# Nanobody variants against a putative pre-16S rRNA nuclease

The target is a putative pre-16S rRNA nuclease from Candidatus Amesbacteria.

Target sequence: MNYLGIDYGLKKTGLAIADGPLAEPLAIVDTDTVLTYLTHIIEKLGIDELVIGQPEGEIAPQVRKFADEKLTALRLPVHVVDETLSSADARRALLHTTQSRRKAGEHAVAAALILQSWLDSDRRKL

Starting nanobody, numbered sequentially: QVQLVESGGGLVQAGGSLRLSCAASGSTSIFDIMGWYRQAPGKQRELVAAITDGGITLYGDFVKGRFTISRGNAKNTVYLQMNSLSVEDTAVYYCAAFLLRPYGPSKDYWGQGTQVTVSS

All structures and binding outcomes here are computed predictions, and none is measured.

## Step 1: G54N

With G54N, predicted binding goes down. Binder G54, in CDR2, only grazes target E43, and asparagine finds no lasting partner. Binder D32 gains a salt bridge to target K44, but binder T52 loses its hydrogen bond to E43, which suggests that the added side chain disturbs the loop. The starting design remains the incumbent.

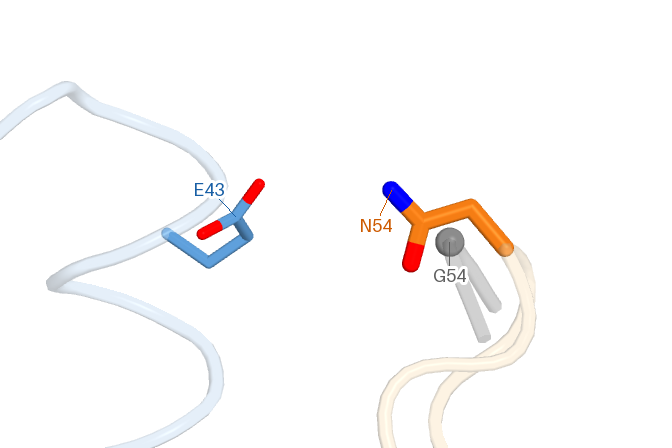
G54N beside target E43, with the old residue in gray, the new one in orange and the target in blue. Here and below, any dashes link polar atoms that lie close in one sampled model; a bond that most other predictions lack is treated as absent in the text.

## Step 2: S106G

The computed effect of S106G is strongly unfavorable. Binder S106, in CDR3, pairs its backbone with that of target strand residue I28, hydrogen-bonds to the same backbone through its hydroxyl, and rests against target V29 and Y37. The glycine variant cannot be placed reliably, plausibly because it loses the hydroxyl and loosens the loop.

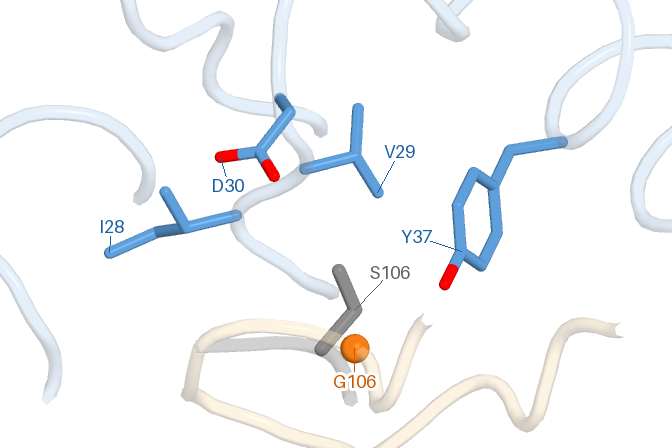
S106G with target I28, V29, D30 and Y37.

## Step 3: I33T/R101Y

Relative to the incumbent, I33T/R101Y is predicted to bind worse. Binder I33, in CDR1, covers T36, Y37 and H40 on the target helix, whereas the smaller, more polar threonine reaches only T36. In CDR3, R101 skims target L26 and A27, while Y101 makes a backbone hydrogen bond to target Y37.

The nanobody shifts, and despite some new contacts, binder F98 leaves target Y37 and binder L100 leaves target I41. Poorer nonpolar packing may explain the decline, though neither mutation is tested alone.

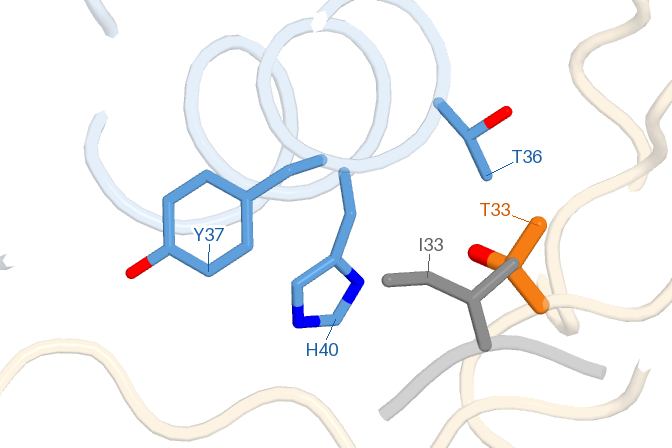
I33T with target T36, Y37 and H40.

## Step 4: G54I/L58Y

If G54I/L58Y were made, binding would be expected to suffer badly. In the incumbent's CDR2, G54 lies at the edge of target E43 and L58 leans on target L35. Both replacements add bulk, which may crowd the helix, but the variant's position is too uncertain to show a cause.

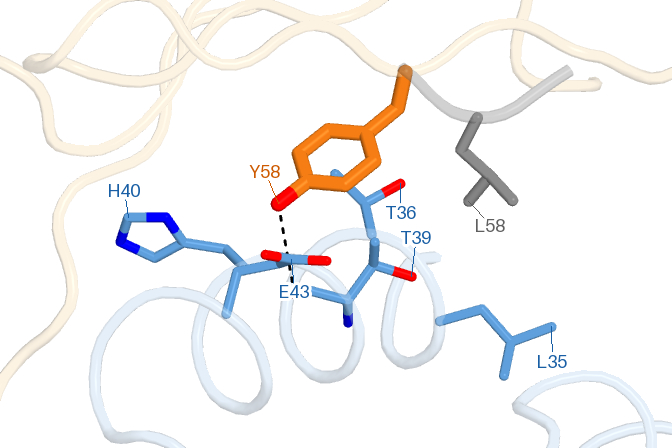
L58Y with target L35, T36, T39, H40 and E43.

## Step 5: L58M/S106N

With L58M/S106N, modelled binding falls sharply. Methionine puts a more flexible chain where binder L58 meets target L35. Asparagine remains polar but may be too long to reproduce the bond from binder S106 to the target I28 backbone. No dependable arrangement emerges to tell these effects apart.

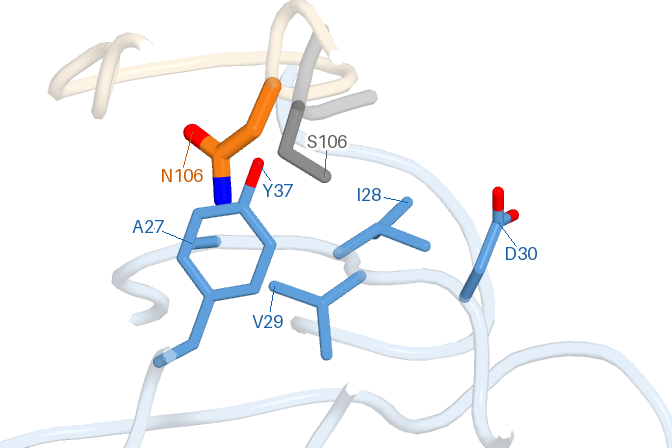
S106N with target A27 through D30 and Y37.

## Step 6: S106F/D108Y

The predicted effect of S106F/D108Y is highly unfavorable. Binder D108, in CDR3, hydrogen-bonds to target T33 and Y37, while S106 holds the adjoining target strand. Aromatic rings probably fit poorly in place of these short polar groups, although the new contacts cannot be resolved.

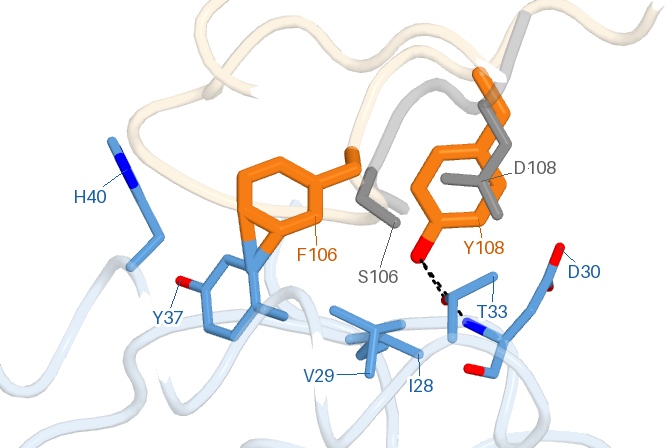
S106F/D108Y with target I28, V29, D30, T33, Y37 and H40.

## Step 7: I33W/L100F

Compared with the incumbent, I33W/L100F is expected to bind far worse. Binder I33 and CDR3 residue L100 both press against target Y37, and L100 also reaches target I41. The larger aromatics yield no convincing complex, suggesting that shape matters here as well as hydrophobicity.

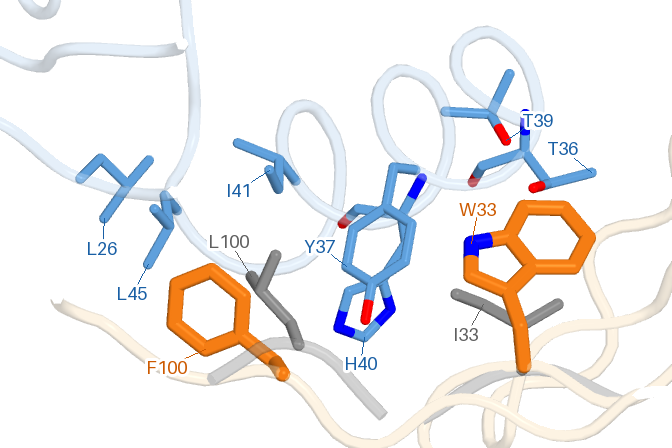
I33W/L100F with target residues including T36, Y37, H40 and I41.

## Step 8: T52E/D108E

Making T52E/D108E would, by prediction, severely compromise binding. Binder T52 touches target H40 and hydrogen-bonds to E43, so glutamate would bring a negative charge toward another. At binder position 108, glutamate keeps the charge near target D30 and D32 but may overreach its hydrogen-bond partners. Both explanations are inferences, since the variant has no trustworthy placement.

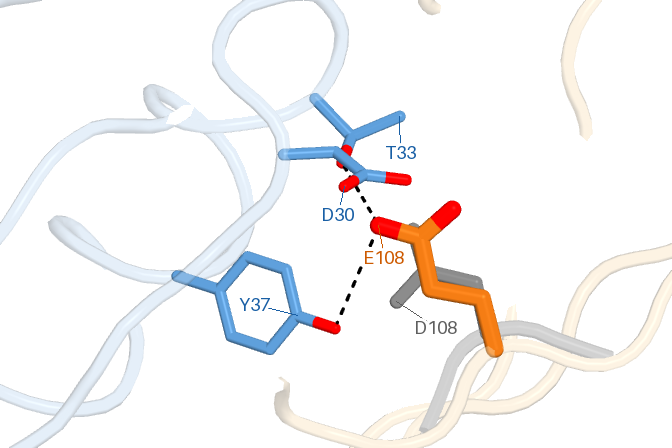
D108E with target D30, T33 and Y37.

## Step 9: T52Y/D108V

With T52Y/D108V, computed binding drops steeply. Tyrosine adds a large ring where threonine fits beside target H40 and E43. Valine removes the charge of binder D108 but cannot make its side-chain hydrogen bonds to target T33 and Y37. Either change could be responsible, and the bound geometry is unclear.

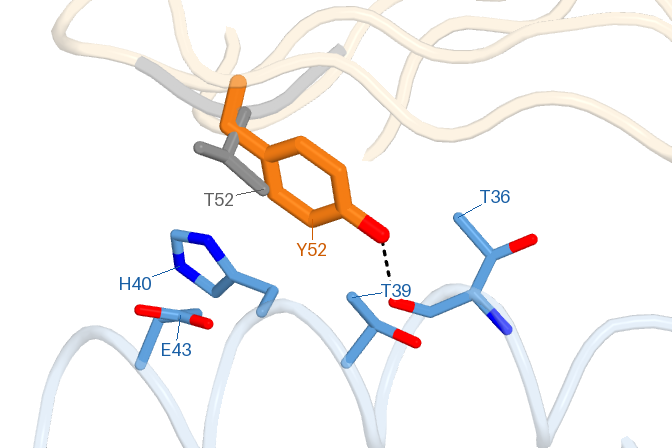
T52Y with target T36, T39, H40 and E43.

## Step 10: Y103W/D108Q

The modelled effect of Y103W/D108Q is very unfavorable. Binder Y103, in CDR3, lies against target P25 and makes backbone hydrogen bonds with target L26 and A104. Tryptophan enlarges it, while glutamine makes position 108 neutral and longer, and the variant cannot be positioned with confidence. Every D108 replacement so far fares badly, but always alongside another mutation.

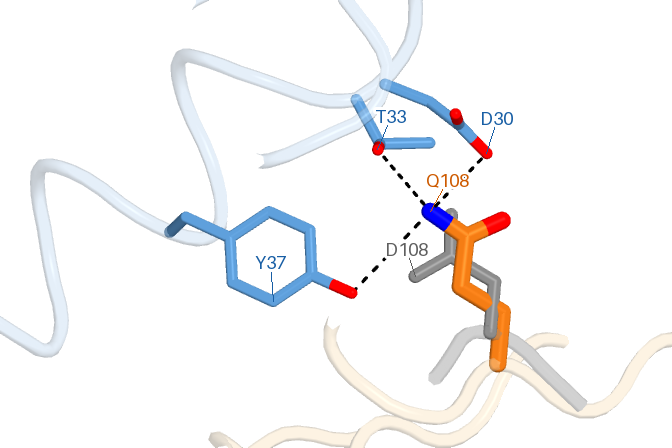
D108Q with target D30, T33 and Y37.

## Step 11: L100V

Relative to the incumbent, still the starting design, L100V is predicted to bind much worse. Leucine spans target Y37 and I41, whereas valine gives no well-defined complex. Valine is also nonpolar but is shorter and branches nearer the backbone, so this single mutation points to a need for leucine's reach and shape.

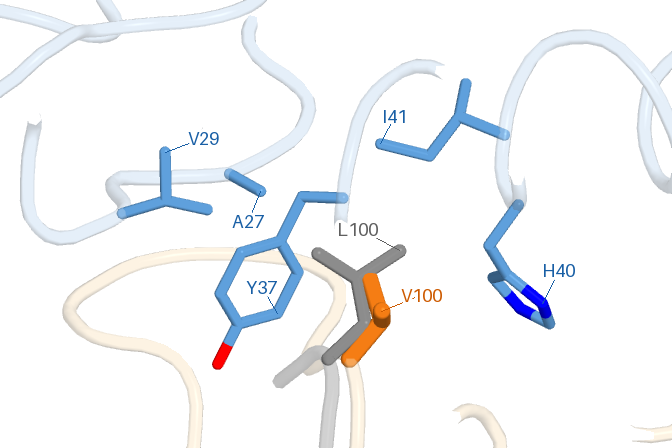
L100V with target A27, V29, Y37, H40 and I41.

## Step 12: P105E

If P105E were made, binding would be expected to improve. Binder P105, in CDR3, only brushes target I28. Glutamate lies along target I28 and K12 and forms a salt bridge with the lysine. Its methylene groups and complementary charge probably both help, and the variant becomes the incumbent.

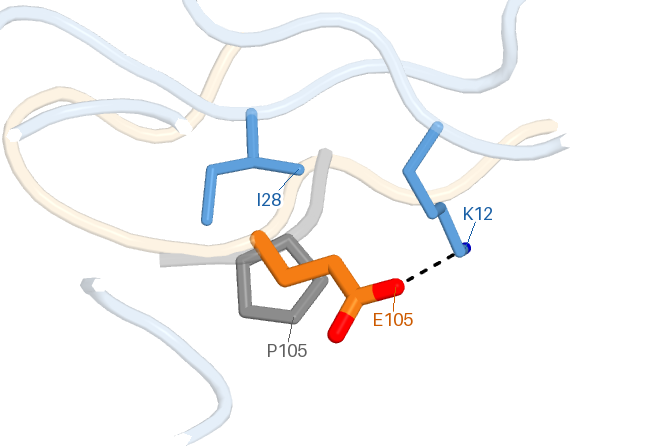
P105E with target K12 and I28.

## Step 13: P102I/Y103G

With P102I/Y103G added, predicted binding goes up. Binder P102 hardly reaches target L26, whereas isoleucine settles against it in a nonpolar pairing. Glycine keeps the backbone hydrogen bond that Y103 makes with L26, an interaction that needs no side chain. Binder L100 also gains contact with target H40. Better packing is a plausible cause, but the credit belongs to the pair, and both are carried forward.

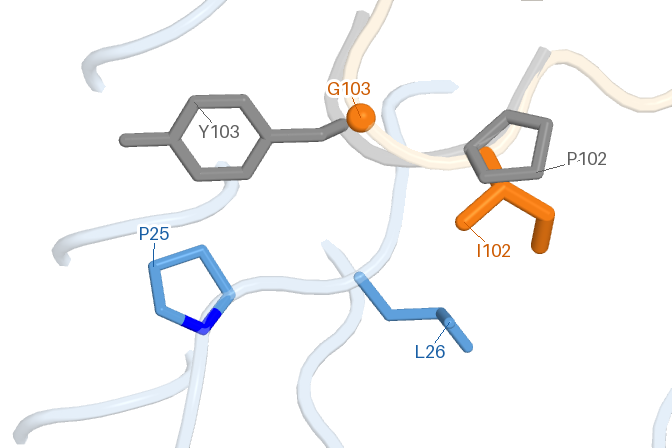
P102I/Y103G with target P25 and L26.

## Step 14: F31I/F98L

The computed effect of F31I/F98L is favorable. Binder position 31, in CDR1, has no persistent target contact before or after. In CDR3, L98 meets the same target residues as F98, namely T33, T36 and Y37, and binder L99 gains a backbone hydrogen bond to that tyrosine.

Binder D108 is no longer close to the like charge of target D32, while binder E105 loses packing against target K12 but keeps the salt bridge. The smaller leucine may let the loop seat better, though a contribution from F31I cannot be excluded. Both join the incumbent.

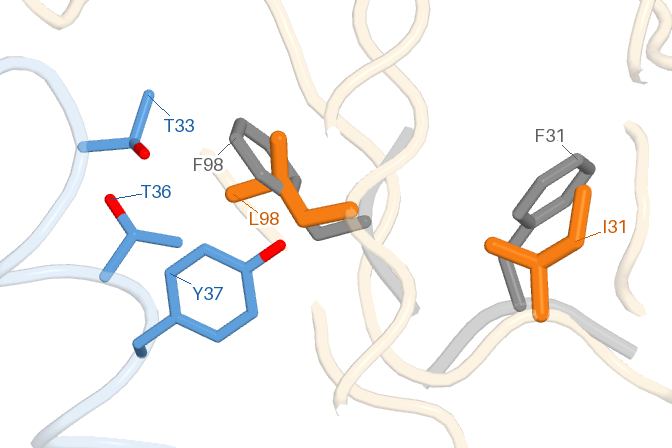
F31I/F98L with target T33, T36 and Y37.

## Step 15: I56Y/L98T

Against the incumbent, I56Y/L98T is predicted to bind far worse. In CDR2, tyrosine keeps the contact of I56 with target E43 and adds T39. Threonine at binder position 98 retains target Y37 but gives up T33 and T36.

Binder framework residues L47 and A50 now touch T36, yet hydrogen bonds disappear between binder Y37 and target T36, binder L99 and target Y37, and the binder S106 side chain and target I28. These losses seem to outweigh the added packing, and neither mutation is kept.

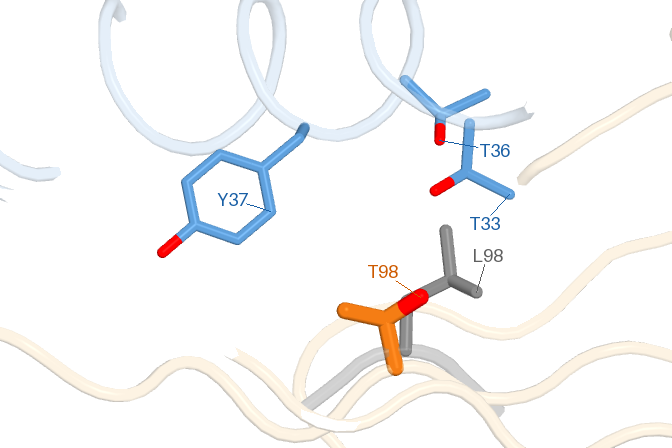
L98T with target T33, T36 and Y37.

## The resulting design: F31I/F98L/P102I/Y103G/P105E

The best design comes from step 14. It is predicted to bind far better than the start, and its interface is modelled with confidence.

Final sequence: QVQLVESGGGLVQAGGSLRLSCAASGSTSIIDIMGWYRQAPGKQRELVAAITDGGITLYGDFVKGRFTISRGNAKNTVYLQMNSLSVEDTAVYYCAALLLRIGGESKDYWGQGTQVTVSS

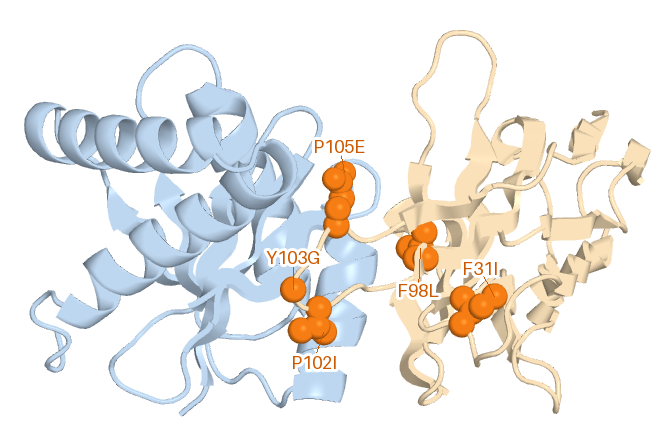
The whole final complex, with the target in pale blue, the binder in pale orange and side chains that differ from the start as orange spheres.

## What this target wants from a binder

Along the target helix, the predictions favor medium-sized aliphatic side chains at binder positions 33, 98 and 100, surrounding target Y37. Leucine at 100 has the most direct support. Polar contacts border this patch: binder D108 hydrogen-bonds to target T33 and Y37, binder Y37 to target T36, and binder D53 pairs with target K44.

Along the target strand, they favor backbone pairing from binder positions 103, 104 and 106 to target L26 and I28, with serine at 106 and glutamate at 105 facing target K12. Isoleucine at 102 and glycine at 103 are favored together.

The predictions argue against shortening binder L100 to valine, removing the S106 side chain or placing asparagine at 54. Less certainly, because the evidence comes from paired mutations, they disfavor threonine at 33 or 98, replacement of D108, and aromatic bulk at 33, 52, 58, 100 or 106.